The starting design was an antibody Fv modelled against YqzH, an uncharacterized protein from Bacillus subtilis. All structures and binding outcomes here were computed, and none was checked by experiment.

Target: MEKFVEKMLGQALRQYGRNVAIDPLSPYEKQSLKAALQERRNEEPDEDLHAHIEDIIYDYVTNQGLFS

Starting design: VH: QVQLVESGGGVVRPGRSLRLSCAASGFTFSKYSMNWVRQAPGKGLEWVAYIRRKRNQKYYRDSVKGRFTISRDDSKNTLYLQMNSLRTEDTAVYYCAREDLVDVDGEYTLSTLYVWGLGTTVTVSS VL: DIVMTQSPLSLSVTPGEPASISCRSSQSLLLSDDDSSLDWYLQKPGHSPQLLIYLASDRASGVPDRFSGSGSGTEYTLKISRVEAEDVGVYYCMQSLFYPLTFGQGTKLEIK

Numbering runs sequentially along each chain, without an antibody scheme. Binder residues are marked heavy or light, and unmarked residues belong to the target.

The heavy chain sat against an acidic loop and its flanking helices. In CDR-H2, heavy Arg52 formed salt bridges with Glu47 and Asp55, and heavy Arg53 with Glu44 and Glu47. CDR-H3 followed the loop, with heavy Thr109 hydrogen-bonded to Leu49 backbone to backbone and heavy Tyr108 resting against Phe4, Arg41 and Leu49. Light Leu31, light Leu97 and light Phe98 covered the target's first helix around Phe4. Each round made substitutions in the best design so far, the incumbent.

## Round 1

Per the run, heavy Arg53→Lys/Glu107→Gly/Ser111→Glu appeared neutral for predicted binding, so the starting design stayed the incumbent. Heavy Lys53 kept the Glu47 salt bridge and traded the one with Glu44 for a hydrogen bond to the Asp46 backbone. Heavy Gly107 still bonded to Arg41, a backbone contact that needs no side chain. Heavy Glu111 gained a hydrogen bond to His50 but brought negative charge near Asp48, and these effects may have cancelled.

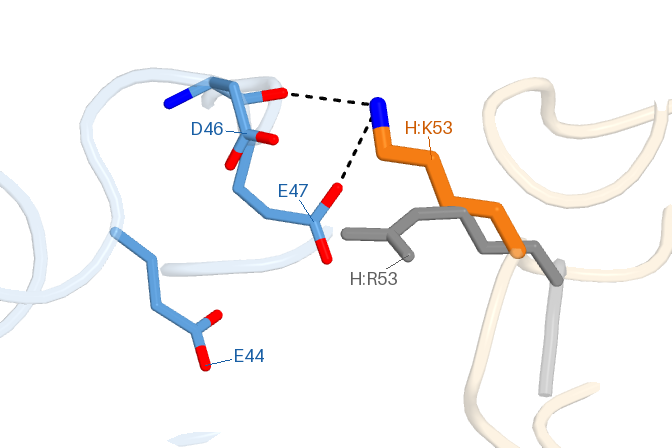
Heavy Arg53→Lys beside Glu44, Asp46 and Glu47, with the old side chain gray, the new one orange and target residues blue. The close-ups each come from a single predicted structure, whose polar contacts are dashed; a bond that most other predictions lack is treated as absent in the text.

## Round 2

The thing to know about heavy Arg53→Glu/light Leu30→Ile/light Phe98→Ile is that it weakened the predicted interaction. The model gave no reliable pose, so any explanation is an inference from the old contacts. Heavy Glu53 would probably repel Glu44 and Glu47, which the arginine had attracted, while light Ile98 offered less surface to Phe4, Lys7 and Met8.

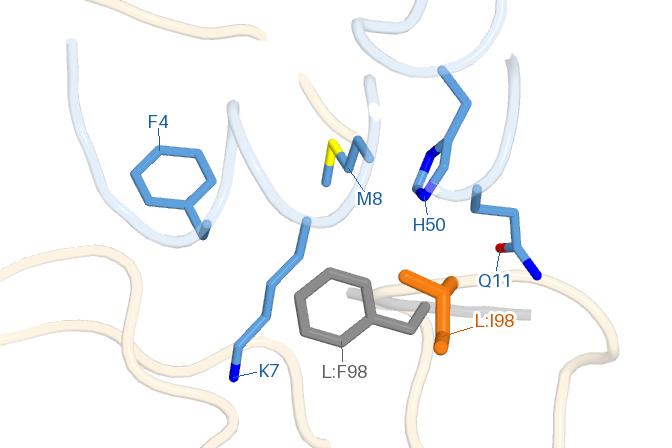
Light Phe98→Ile with target Phe4, Lys7 and Met8.

## Round 3

With heavy Glu107→Trp/heavy Tyr108→Asn/light Phe98→Trp built in, the binder was predicted to be a far looser partner. Its placement was uncertain. Asparagine is small and polar, and probably could not replace the ring of heavy Tyr108 against Phe4, Arg41 and Leu49, although either new tryptophan might also have crowded the interface.

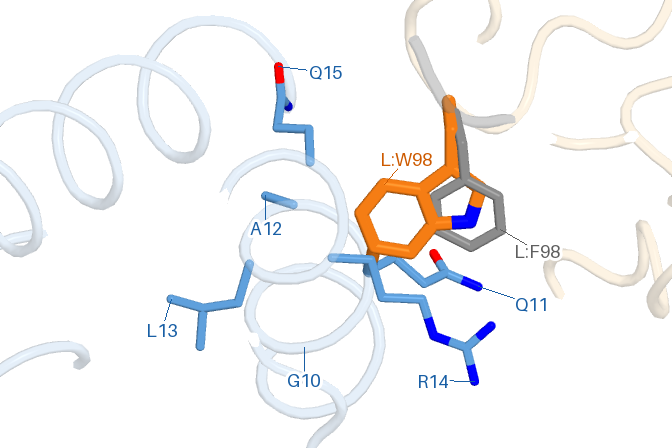
Light Phe98→Trp with target Gln11, Arg14 and Gln15, the old binder laid onto the new pose.

## Round 4

In the models, heavy Gln57→Asn/heavy Tyr108→Trp/light Leu30→Phe appeared to make little difference to binding, and it was not kept. Heavy Trp108 preserved the tyrosine's packing and its hydrogen bond to Glu2, and also reached Val5. Both side chains combine an aromatic face with a hydrogen-bond donor, which may explain the tolerance. Heavy Asn57 still lay against Glu54, and light Phe30 only grazed Phe4, as the leucine had.

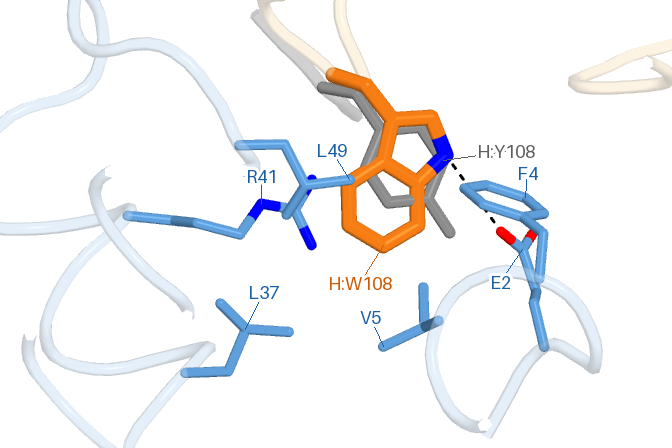
Heavy Tyr108→Trp among target Glu2, Phe4, Val5, Arg41 and Leu49.

## Round 5

The main point about heavy Tyr59→Gln/Thr109→Tyr/Ser111→Lys is that it greatly weakened the modelled interaction. No dependable pose emerged. Heavy Thr109 had fitted closely against Pro45, Glu47 and Leu49, where a tyrosine may have lacked room. Replacing heavy Tyr59 also risked its hydrogen bond to Glu54, and any attraction between heavy Lys111 and Asp48 evidently did not compensate.

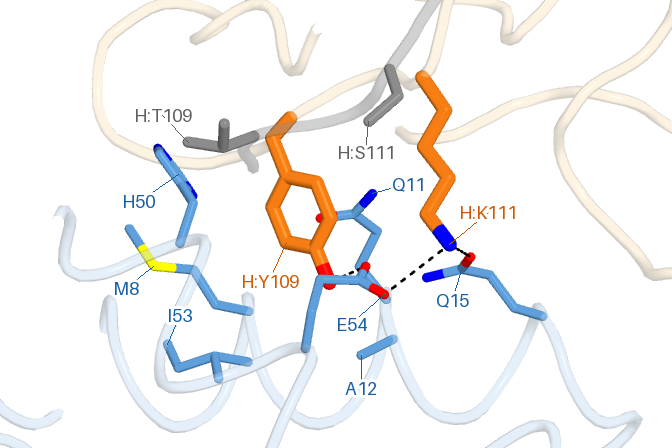
Heavy Thr109→Tyr/Ser111→Lys with target Met8, Gln11, His50 and Glu54, the old binder laid onto the new pose.

## Round 6

Engineering in heavy Glu99→Ala/heavy Glu107→Gly/light Asp58→Asn gave the target a looser predicted partner. The pose was unresolved, and the old contacts do not explain the loss. Heavy Glu99 had sat near the like-charged Asp48, heavy Glu107 had bonded only through its backbone, and light Asp58 had made no lasting contact.

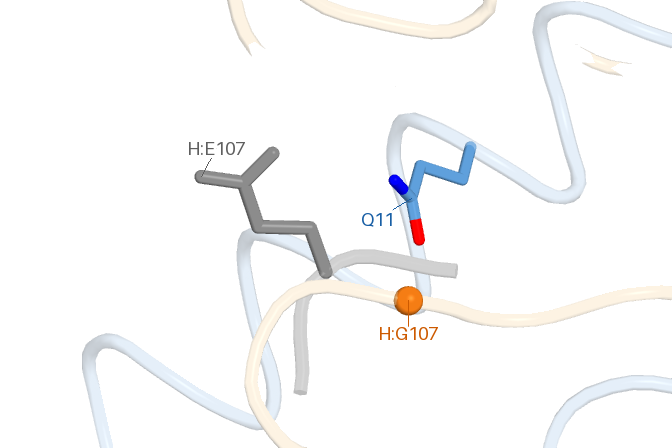
Heavy Glu107→Gly with target Gln11, the old binder laid onto the new pose.

## Round 7

Per the run, heavy Tyr108→Trp/heavy Thr109→Tyr/light Tyr99→His appeared to compromise predicted binding. The new contacts could not be trusted. Since heavy Trp108 had been tolerated in round 4, suspicion fell more on the bulk of heavy Tyr109 beside the target loop, or on the loss of light Tyr99 from its place against His50.

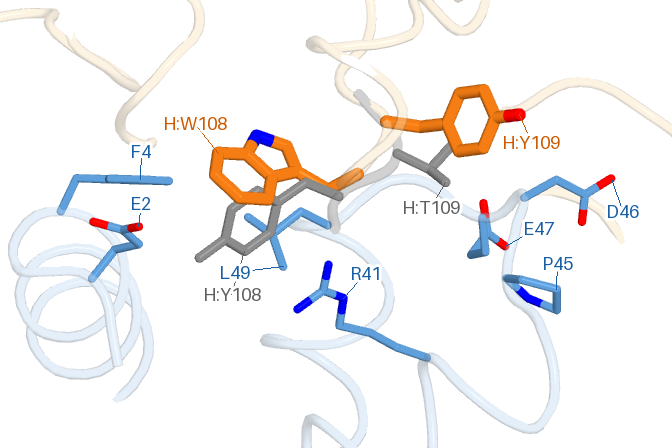
Heavy Tyr108→Trp/Thr109→Tyr with target Phe4, Arg41, Pro45, Glu47 and Leu49.

## Round 8

What mattered about heavy Arg53→Lys/light Ala56→Gly/light Asp58→Asn was that it strengthened the predicted interaction, making this design the incumbent. Heavy Lys53 again bridged to Glu47 and bonded to the Asp46 backbone, while heavy Arg55 took over Glu44. Neither light-chain position touched the target steadily, before or after, though light Ser96 gained a backbone hydrogen bond to His50. The same lysine had appeared in the neutral round 1, so it cannot take sole credit.

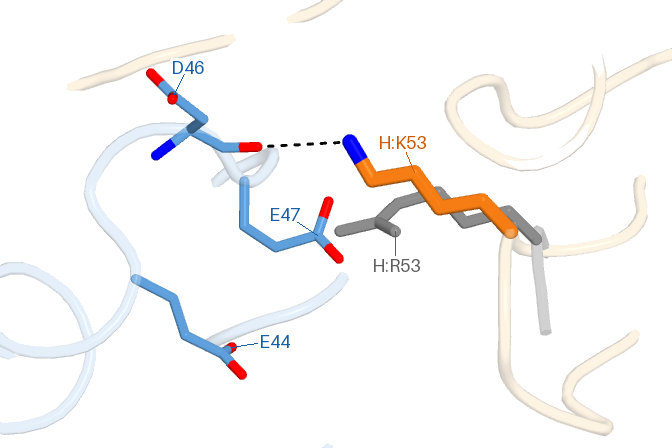
Heavy Arg53→Lys with target Glu44, Asp46 and Glu47.

## Round 9

Given heavy Arg55→Trp/heavy Gln57→Tyr/light Leu97→Tyr, the binder was expected to be a much looser partner. It found no convincing pose. Tryptophan could not maintain the salt bridges from heavy Arg55 to Glu44 and Asp55. Light Leu97 had rested on Met8 with its backbone bonded to His50, an arrangement that a large ring may have disturbed.

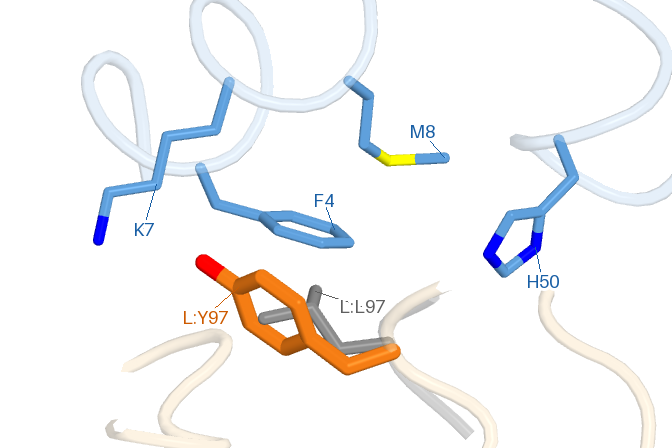
Light Leu97→Tyr with target Phe4, Lys7, Met8 and His50.

## Round 10

By the computed ranking, heavy Glu107→Gly/heavy Ser111→Glu/light Ser36→Ala appeared neutral, and the incumbent stood. Heavy Glu111 gave up the serine's hydrogen bonding to Asp48 for a bond to His50, again placing two acids close together. Heavy Gly107 retained the Arg41 contact, and light Ala36 stayed out of the interface. As in round 1, gains and losses seemed to balance.

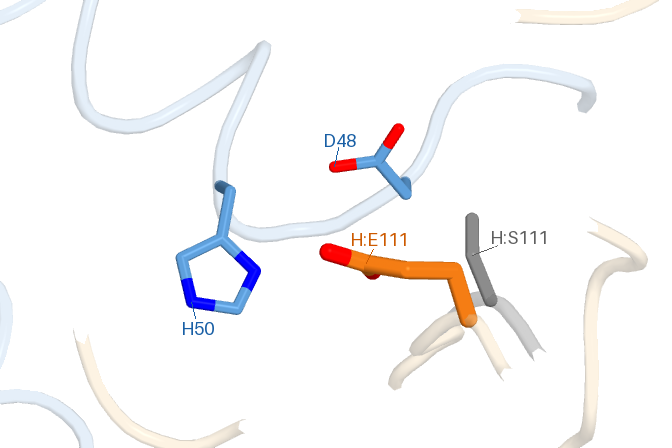
Heavy Ser111→Glu with target Asp48 and His50.

## Round 11

The thing to know about heavy Glu107→Trp/heavy Leu110→Met/light Ser32→Phe is that it sharply weakened the predicted interaction. The pose was doubtful and the cause unclear. Methionine was a mild replacement for heavy Leu110 against Leu49, so the added aromatic rings seemed likelier culprits, especially as heavy Trp107 had also accompanied the large loss in round 3.

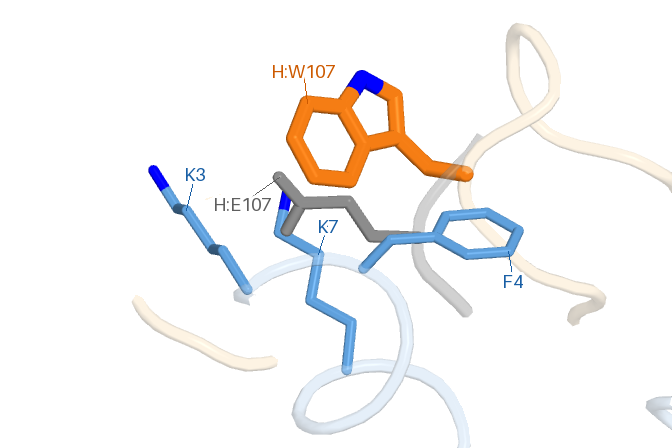
Heavy Glu107→Trp with target Lys3, Phe4 and Lys7, the old binder laid onto the new pose.

## Round 12

With heavy Glu107→Leu/light Leu31→Pro/light Phe98→His installed, the target was predicted to find the binder a far looser partner. No placement was secure. Light Leu31 had covered Phe4, and light Phe98 had lain across Lys7, Met8 and Gln11. Proline constrains the backbone and histidine is more polar than phenylalanine, so both could have spoiled the packing on this helix.

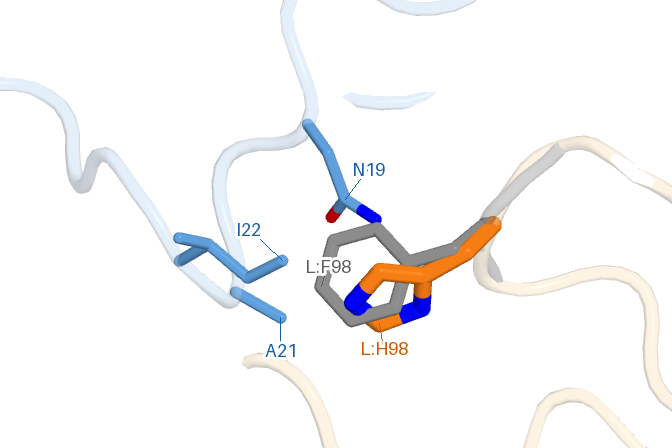
Light Phe98→His with target Asn19, Ala21 and Ile22, the old binder laid onto the new pose.

## Round 13

Per the run, heavy Tyr108→Trp/light Leu31→Ile/light Phe98→Tyr appeared to compromise predicted binding severely. Each substitution was conservative, yet the pose became unreliable, which the old contacts do not readily explain. Isoleucine branches closer to the backbone than leucine, so light Ile31 may have fitted poorly against Phe4.

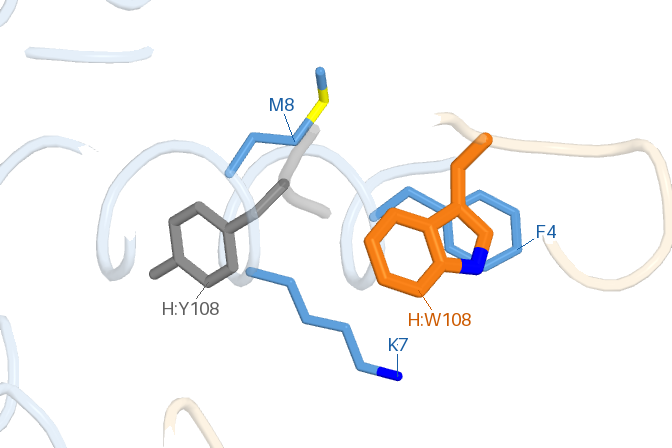
Heavy Tyr108→Trp with target Phe4, Lys7 and Met8, the old binder laid onto the new pose.

## Round 14

The main point about heavy Glu99→Ala/Thr109→Ser/Leu110→Met is that it strengthened the modelled interaction, and all three substitutions entered the incumbent. Heavy Ser109 kept the backbone bond to Leu49, heavy Met110 kept the packing against it, and heavy Leu101 gained contact with Glu47. Heavy Ala99 made no steady contact but removed a negative charge near Asp48. That plausibly relieved repulsion, although round 6 showed that this alanine did not guarantee a gain.

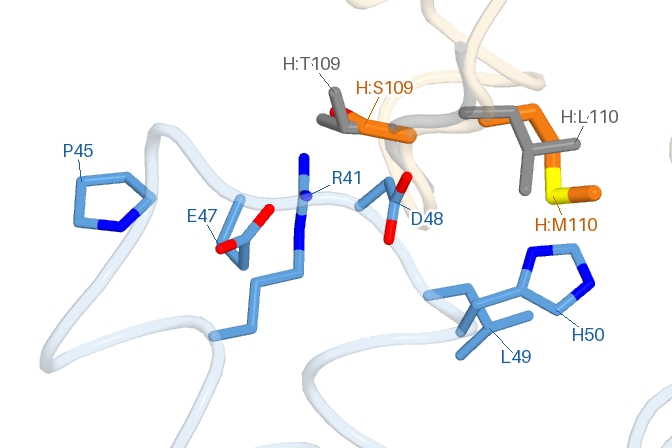
Heavy Thr109→Ser/Leu110→Met with target Glu47, Asp48, Leu49 and His50.

## Round 15

Carrying heavy Leu101→Phe/light Phe98→Tyr/light Tyr99→Arg, the binder was predicted to be an essentially unchanged partner, so the incumbent remained. Heavy Phe101 covered the same acidic loop residues as the leucine, and light Tyr98 stayed on the first helix. Light Arg99 added a salt bridge to Glu54, perhaps offset by heavy Arg52 losing its bridge to Glu44. Tolerance of light Tyr98 here added to the suspicion of light Ile31 in round 13.

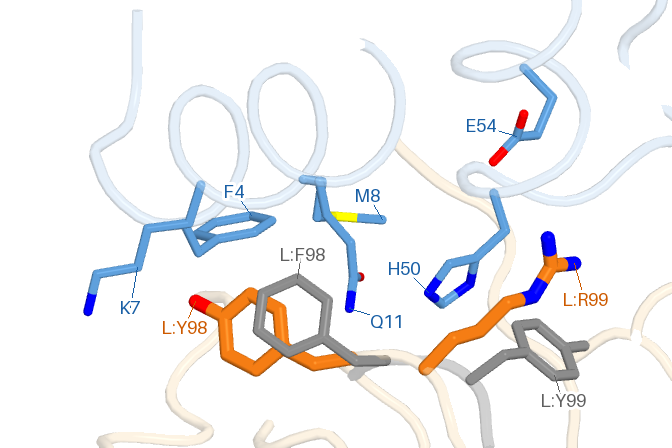
Light Phe98→Tyr/Tyr99→Arg with target Phe4, Lys7, Met8, His50 and Glu54.

## Round 16

In the models, heavy Ser109→His/light Leu31→Phe/light Phe98→His appeared to compromise binding badly. No trustworthy pose remained. A ring at heavy position 109 may again have obstructed the backbone pairing with Leu49, but both light-chain substitutions altered residues that covered the first helix, so the causes could not be separated.

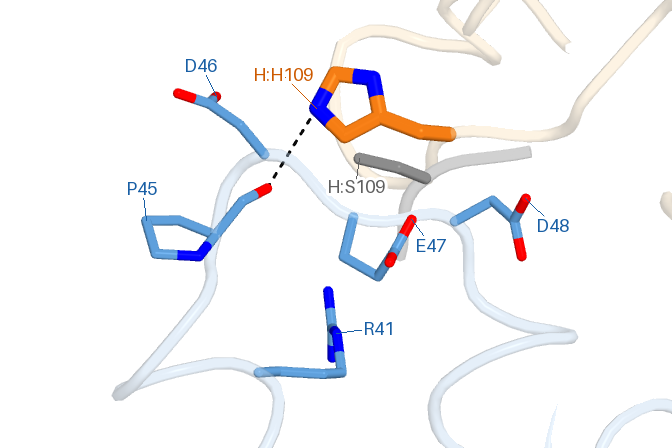
Heavy Ser109→His with target Arg41, Pro45, Asp46, Glu47 and Asp48.

## Round 17

What mattered about heavy Glu107→Gly/Ser109→Thr/Met110→Phe was that it strengthened the predicted interaction, producing a new incumbent. Where the methionine had touched only Leu49, heavy Phe110 also reached Phe4, Met8 and His50, its broad ring apparently suiting this largely hydrophobic patch. Heavy Gly107 removed a like charge near Glu2 while keeping the Arg41 bond, and the restored heavy Thr109 added packing against Asp48. The phenylalanine seemed the likeliest contributor, but it was never tested alone.

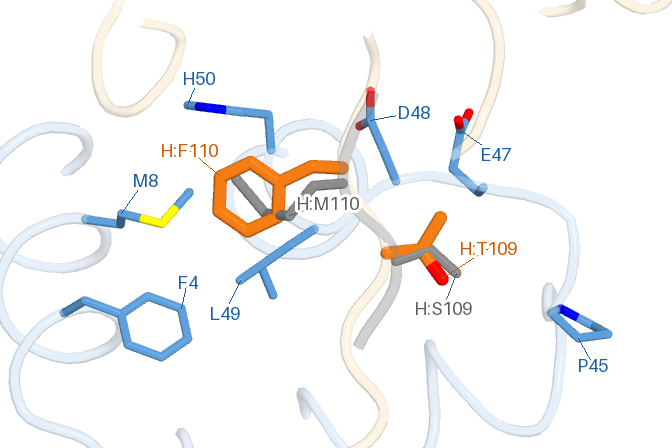
Heavy Ser109→Thr/Met110→Phe with target Phe4, Met8, Asp48, Leu49 and His50.

## The design and its target

The round 17 design was the best overall, ranking far above the start with a confidently predicted interface. It carried heavy Arg53→Lys/Glu99→Ala/Glu107→Gly/Leu110→Phe and light Ala56→Gly/Asp58→Asn. These included all three substitutions that had lost together in round 6, a reminder that a substitution's effect can depend on the surrounding sequence.

Final design: VH: QVQLVESGGGVVRPGRSLRLSCAASGFTFSKYSMNWVRQAPGKGLEWVAYIRKKRNQKYYRDSVKGRFTISRDDSKNTLYLQMNSLRTEDTAVYYCARADLVDVDGGYTFSTLYVWGLGTTVTVSS VL: DIVMTQSPLSLSVTPGEPASISCRSSQSLLLSDDDSSLDWYLQKPGHSPQLLIYLGSNRASGVPDRFSGSGSGTEYTLKISRVEAEDVGVYYCMQSLFYPLTFGQGTKLEIK

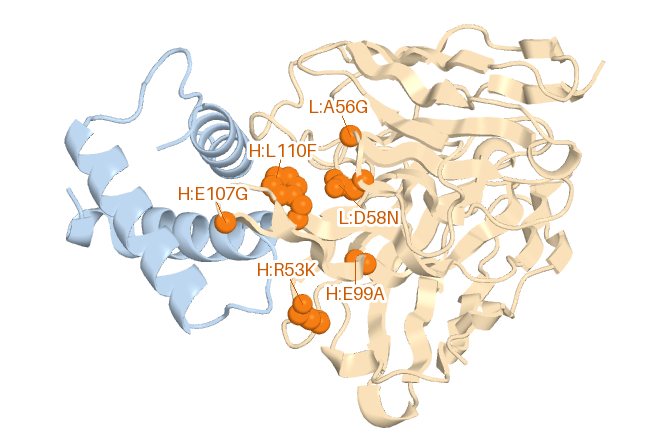
The whole final complex, with the target pale blue, the binder pale orange and side chains that differ from the start as orange spheres.

The predictions favored positive side chains at heavy positions 52, 53 and 55, facing Glu44, Glu47 and Asp55, with heavy Tyr59 hydrogen-bonding to Glu54. Along CDR-H3, the preferred combination had small, uncharged residues at heavy 99 and 107, an aromatic hydrogen-bond donor at heavy 108, and threonine or serine at heavy 109, where the backbone paired with Leu49. The patch around Phe4 and Met8 was best served by phenylalanine at heavy 110, leucines at light 31 and 97, and phenylalanine at light 98, where tyrosine was tolerated once.

Because substitutions always came in groups, the warnings are inferences. The predictions favored avoiding acidic or aromatic replacements for the CDR-H2 positive charges, large hydrophobic residues at heavy 107, rings at heavy 109, histidine at light 98 and changes to light Leu31.